Student: The target is the cupin domain-containing protein from Pseudomonadota annotated as an (S)-ureidoglycine aminohydrolase, and the binder is a nanobody, numbered sequentially along its chain.

Target sequence, possibly a single domain: MSILTIVDFSAPAKESSEYMPKAEAVLAGDPLQMVHTHFASPCGQLAAGTWEGTCGQWAVNFTESEYCEILEGVSVIRDADGVAKTVRAGDRFLIPAGFKGTWEVVEPCRKVFVSVEFKG

Starting nanobody: QVQLQESGGGLVQAGGSLRLSCAASGSIDSIDSMGWYRQAPGKEREFVAAIFRGGVTYYRDSVKGRFTISRDNAKNTVYLQMNSLKPEDTAVYYCAAIENLKYGPYAYWGQGTQVTVSS

This is the structural model for those sequences.
């Protein structure tokens, strides 16, 4: 395969989309999200890119495992008991598939993500 | 299937209190949170309060300190204690049971109960 098949996140993303979580998931604010997809596998099991979010809080269900690196801002991730993990620029972590709780953007947040969902 | 039955609405003067109840029955083991939404005429339905399976609670900013959500696990019932009511709280209040599915939340809704706050 050519060197040109290497995906460089500094290049323009292949696809960008803007969305809000469904109203039933939103607990606070108007958490507008932008996803810049740099790679999506043909089988749909792997995606990678960058994400941006404005202040707000919404319920999440991670059916994919997702590696995250926070580039800017502050977010708080909480489980169903309300136990919190605060993440900020420079933090690197993985959210395993099956995690349910909430994501709160406290300061407008950007992250790199790689998500994997095994479909069997 | 989940069935929700609300009660406790009514007419109250500003500054007064009401307590809403929502009894859940059916296949409730998959429910991740229960809560209250409200809709005033001509407006979109808006979040009021929620209690998650683990017990953590969340509130819309405009009701914090005035409203308290609680749960009786033995009765599968969620309550909303509404104190210091204002005319702006006038709405139909809906109980919701939320299952956070792969492609987004699925909500079971009650029929709604009217809360009217007179000035």
């Amino acid at each position: 395969m050519s060197i040109l098949t290497i995906v460089d996140f500094s290049a323009p993303a292949k696809e960008s989309s803007e969305y809000m979580p469904k109203a039933e998931a939103v607990l606070a604010g108007d958490p507008l999200q932008m996803v810049h997809t740099h790679f999506a596998s043909p089988c749909g099991q792997l995606a990678a890119g960058t994400w941006e979010g404005t202040c707000g809080q919404w319920a999440v269900n991670f059916t994919e495992s997702e590696y995250c690196e926070i580039l800017e801002g502050v977010s708080v991730i909480r489980d169903a008991d309300g136990v919190a993990k605060t993440v900020r620029a420079g933090d690197r972590f993985l959210i395993p598939a099956g995690f349910k709780g909430t994501w709160e953007v406290v300061e407008p947040c950007r992250k790199v993500f790689v998500s994997v969902e095994f479909k069997g | 299937q989940v069935q929700l039955q609300e009660s406790g609405g009514g007419l109250v003067q500003a500054g007064g209190s009401l307590r809403l109840s929502c009894a859940a029955s059916g296949s409730i083991d998959s429910i991740d949170s229960m809560g209250w939404y409200r809709q005033a005429p001509g407006k979109e339905r808006e979040f009021v309060a929620a209690i998650f399976r683990g017990g953590v609670t969340y509130y819309r900013d405009s009701v914090k300190g005035r409203f308290t959500i609680s749960r009786d696990n033995a009765k599968n019932t969620v309550y909303l204690q509404m104190n210091s009511l204002k005319p702006e709280d006038t709405a139909v209040y809906y109980c919701a049971a939320i299952e956070n599915l792969k492609y987004g939340p699925y909500a079971y809704w009650g029929q709604g109960t009217q809360v009217t706050v007179s000035s």

Where is the site?

Tutor: It spans target strands carrying Q57, N61, K100 and T102, a short helix around E24, nearby L27, and the stretch from A80 to G82. All structures and binding effects here are computed rather than measured, so they may be mistaken.

Student: Binder N100, in CDR3, makes a backbone hydrogen bond to target N61. What does N100R do?

Tutor: It is expected to hurt badly. The mutant has no reliable docked position, so it is only a guess that arginine is too long, or is repelled by target K100.

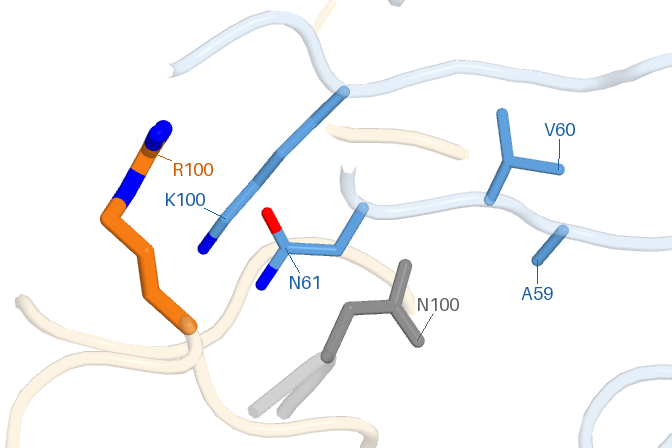
N100R laid onto the parent's pose near target A59, V60, N61 and K100, with the old side chain gray, the new one orange and target residues blue. Only one of the repeated predictions is pictured each time, with dashes for its possible hydrogen bonds; the text counts only contacts that most of the models share.

Student: Binder Y58, in CDR2, rests against target L27, Q57 and T102. What about Y58L?

Tutor: That comes out far behind in the prediction, again without a convincing placement. Leucine probably cannot cover the surface that a flat tyrosine ring does.

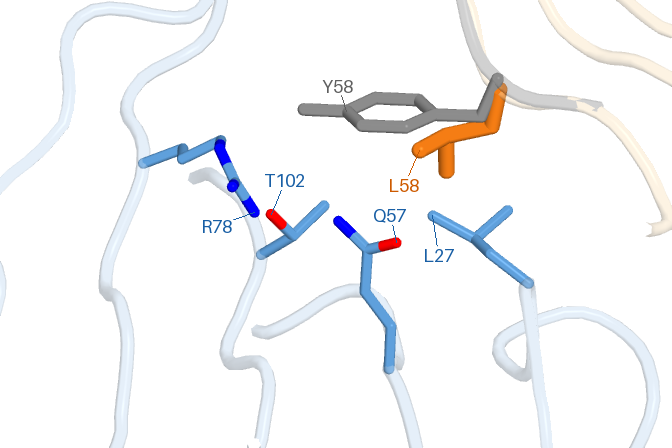
Y58L laid onto the parent's pose, with target L27, Q57, R78 and T102.

Student: And N100T, where the binder's backbone bonds to target N61?

Tutor: This mutant is predicted to bind much more tightly and becomes the parent sequence. Threonine keeps the bond and nestles against target A59, V60 and N61, while binder K102 gains a salt bridge to target E64. A compact side chain with a methyl group seems to suit this partly nonpolar patch.

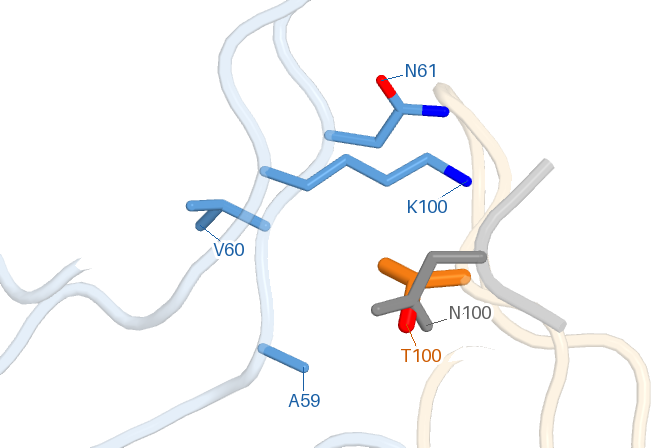
N100T beside target A59, V60, N61 and K100.

Student: Binder V56, in CDR2, lies against target D81 and G82. How does V56I fare?

Tutor: It is predicted to be strongly deleterious. Isoleucine touches the same residues, but binder Y58 loses a contact it has in the parent with target R78. The extra carbon may disturb a close fit.

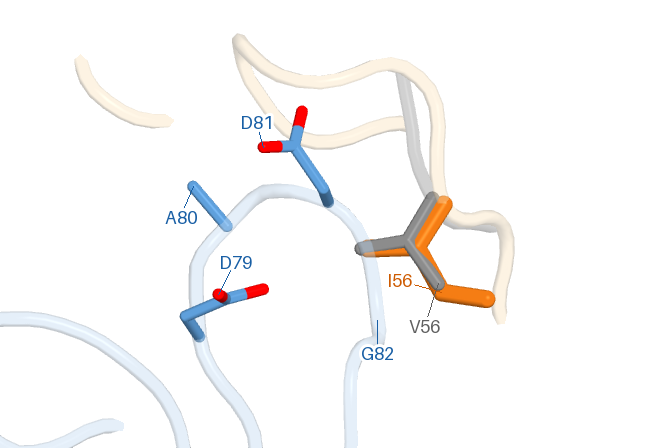
V56I beside target D79, A80, D81 and G82.

Student: So binder Y58 now touches target L27, Q57, R78 and T102. What happens with Y58W?

Tutor: Much weaker binding is predicted, and no dependable arrangement emerges. Tryptophan is aromatic too, but its double ring may not fit.

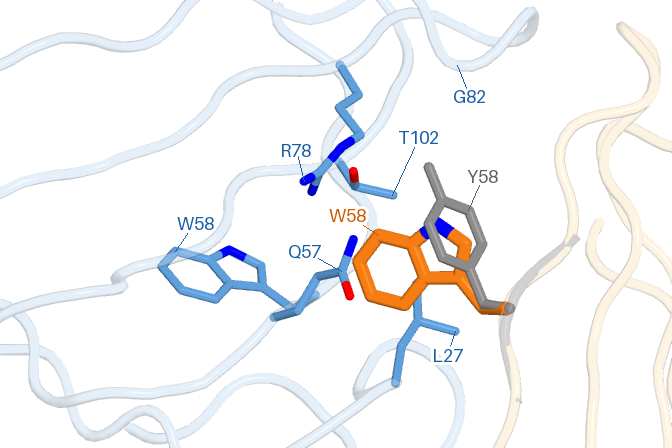
Y58W laid onto the parent's pose, with target L27, Q57, R78 and T102.

Student: Binder S33, in CDR1, has no consistent contact with the target. What about S33F?

Tutor: The change is expected to help, and joins N100T in the parent sequence. Phenylalanine reaches target A59, plausibly burying nonpolar surface that serine leaves open. That appears to outweigh binder T100 losing its packing against target V60 and N61, and the loss of the salt bridge to target E64.

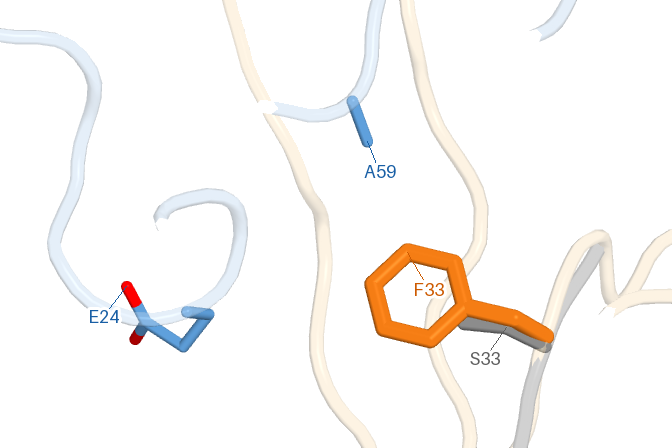
S33F beside target E24 and A59.

Student: What if Y58Q replaces the binder's ring against target L27, Q57, R78 and T102?

Tutor: The prediction puts it far behind. Glutamine only grazes Q57 and R78, suggesting that a flexible polar chain is a poor substitute for the ring. Binder F33 picks up target L27, and binder T100 regains target V60 and N61, without making up the difference.

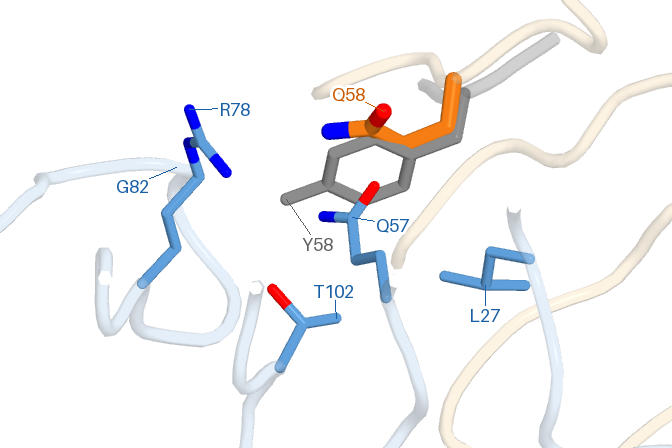
Y58Q among target L27, Q57, R78 and T102.

Student: V56T puts a hydroxyl where the binder's valine meets target D81 and G82. What follows?

Tutor: It is expected to hurt. Threonine still touches G82 and hydrogen-bonds to the target backbone at A80, D81 and G82, yet binder Y58 loses target R78. Both changes at position 56 cost that contact, so valine may help position its neighbor. New hydrogen bonds must also repay the cost of shedding water.

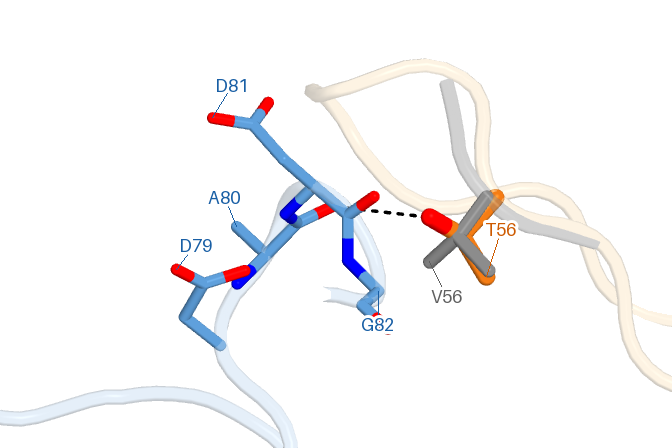
V56T beside target D79, A80, D81 and G82.

Student: Binder G54, in CDR2, shares a backbone-to-backbone hydrogen bond with target A80. What does G54R do?

Tutor: The mutant is predicted to bind more weakly. Arginine lies against target A80 and D81 and forms a salt bridge with D81, but the backbone bond is gone. Glycine may allow a loop shape that other residues resist.

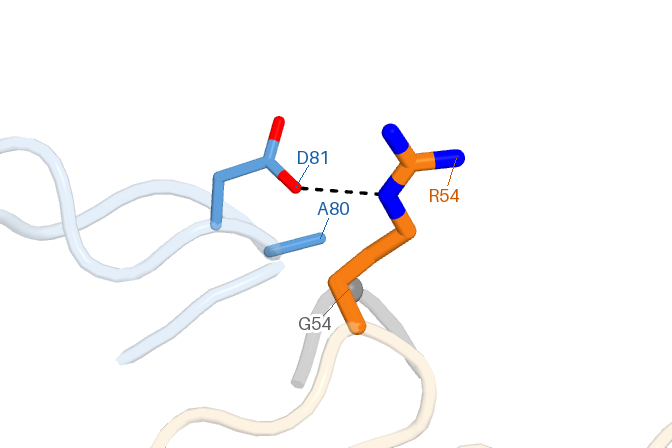
G54R beside target A80 and D81.

Student: Target R78 is among the residues binder Y58 touches. How about Y58D?

Tutor: That is predicted to be highly deleterious. Aspartate forms a salt bridge with R78, but the nanobody docks differently. One charge pair apparently cannot replace the ring's broad contact.

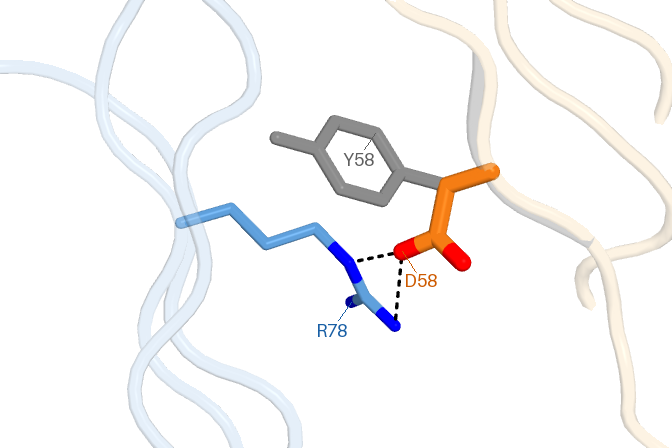
Y58D and target R78, with the old binder laid onto the new pose.

Student: With S33F present, binder Y58 still meets target L27, Q57, R78 and T102. How does Y58W do in this background?

Tutor: Once more it comes out far behind in the prediction, with no trustworthy placement. Seeing this in both backgrounds suggests that tryptophan itself is the problem.

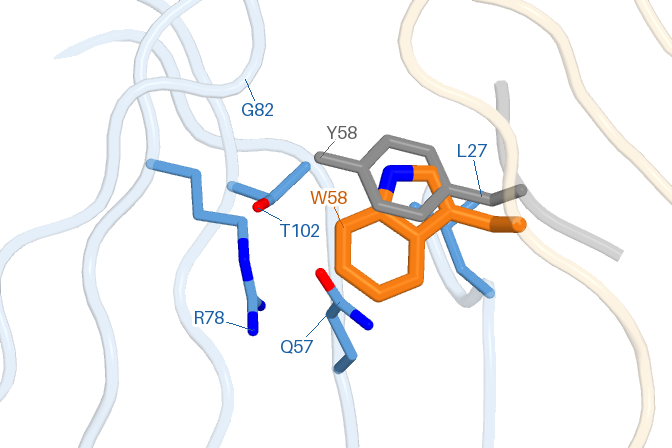
Y58W among target L27, Q57, R78 and T102.

Student: G54S adds a small side chain where the binder's backbone bonds to target A80. What is expected?

Tutor: It is expected to hurt. Serine hydrogen-bonds to the A80 backbone and touches target D81, and binder T100 regains packing against target N61. However, binder F52 loses target T102, and binder Y58 loses target R78. Even a small side chain here may shift CDR2.

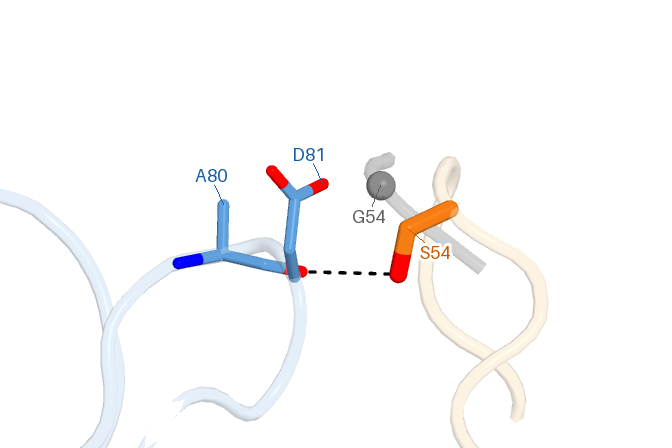
G54S beside target A80 and D81.

Student: Binder I98, in CDR3, just brushes target E24. What about I98N?

Tutor: It is predicted to bind far more weakly, and its position on the target is uncertain. So light a contact does not explain that. Perhaps isoleucine supports the shape of CDR3 in a way polar asparagine cannot.

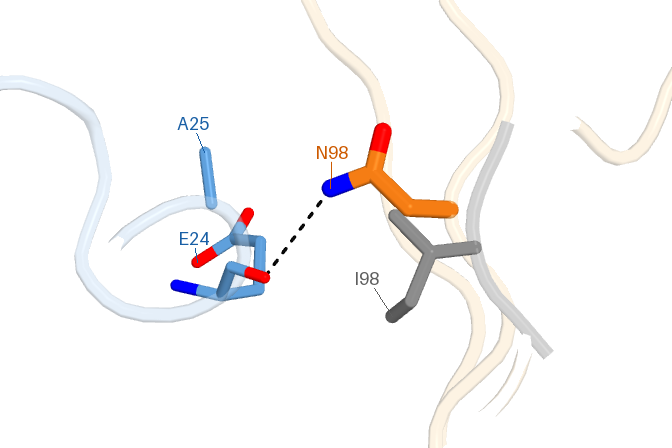
I98N beside target E24 and A25.

Student: Y58F removes the hydroxyl from the binder's ring against target L27, Q57, R78 and T102. How does it compare?

Tutor: It falls far behind the parent sequence in the prediction. Phenylalanine keeps L27, Q57 and T102 but loses R78, and binder A107 loses contact with target E24. The hydroxyl seems to matter as well as the ring, perhaps by extending its reach toward R78.

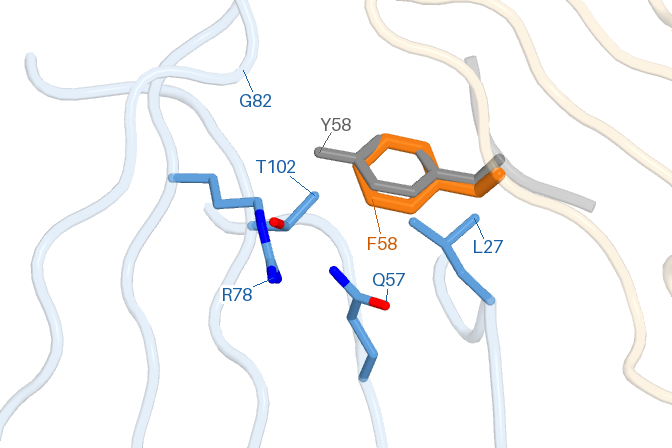
Y58F among target L27, Q57, R78 and T102.

Student: In the parent sequence, binder T100 has just its backbone bond to target N61. What does T100L do?

Tutor: The change is predicted to be beneficial, and enters the parent sequence alongside S33F. Leucine keeps the bond and settles against target A59 and N61, while binder Y58 gains a hydrogen bond to target T102. Leucine likely offers more nonpolar reach than threonine or asparagine, without arginine's length and charge.

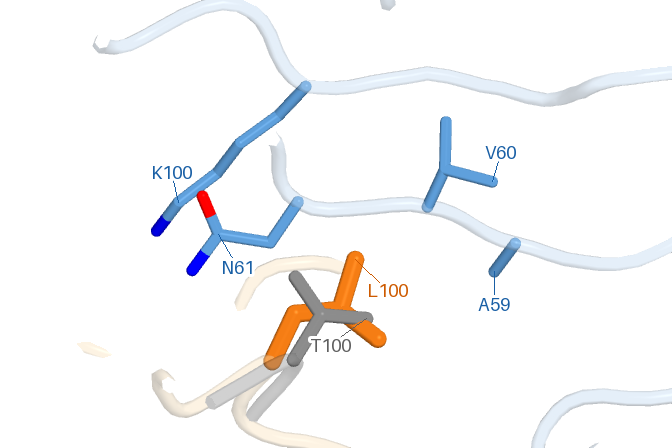
T100L beside target A59, V60, N61 and K100.

Student: Binder Y58 now has that hydrogen bond plus its contacts with target L27, Q57, R78 and T102. What about Y58N?

Tutor: It is expected to hurt greatly. Asparagine touches L27 and hydrogen-bonds to Q57, but loses R78 and T102, and binder G54 loses its bond to target A80. It is probably too short to span the patch.

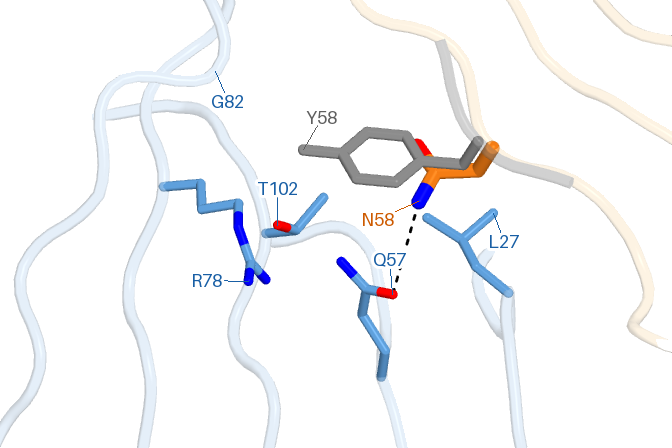
Y58N among target L27, Q57, R78 and T102.

Student: Which design is best overall?

Tutor: The one carrying S33F/N100L relative to the start. It is predicted to bind much more tightly than the starting nanobody, with a confidently modelled interface.

Its sequence: QVQLQESGGGLVQAGGSLRLSCAASGSIDSIDFMGWYRQAPGKEREFVAAIFRGGVTYYRDSVKGRFTISRDNAKNTVYLQMNSLKPEDTAVYYCAAIELLKYGPYAYWGQGTQVTVSS

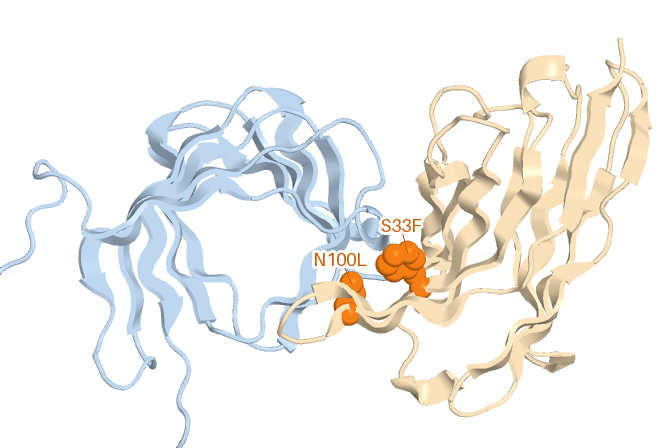
The final complex, with the target pale blue, the binder pale orange and the S33F/N100L side chains as orange spheres.

Student: What does this target want from a binder?

Tutor: The predictions favor tyrosine at binder position 58, with both ring and hydroxyl, against target L27, Q57, R78 and T102. They also favor nonpolar cover for target A59, from phenylalanine at binder position 33 and a medium-sized, uncharged residue such as leucine at 100, whose backbone bonds to target N61. In the binder, glycine is preferred at 54, valine at 56 and isoleucine at 98.

Other modelled contacts are untested by any change. Binder F47 and F52 cover target L27, binder Y37, P105, A107 and W109 gather around target E24, and binder D32 and K102 form salt bridges with target K100 and E117, respectively.

The predictions argue against replacing binder Y58, putting arginine at 100 or asparagine at 98, and trading CDR2's close fit for an extra salt bridge or hydrogen bond.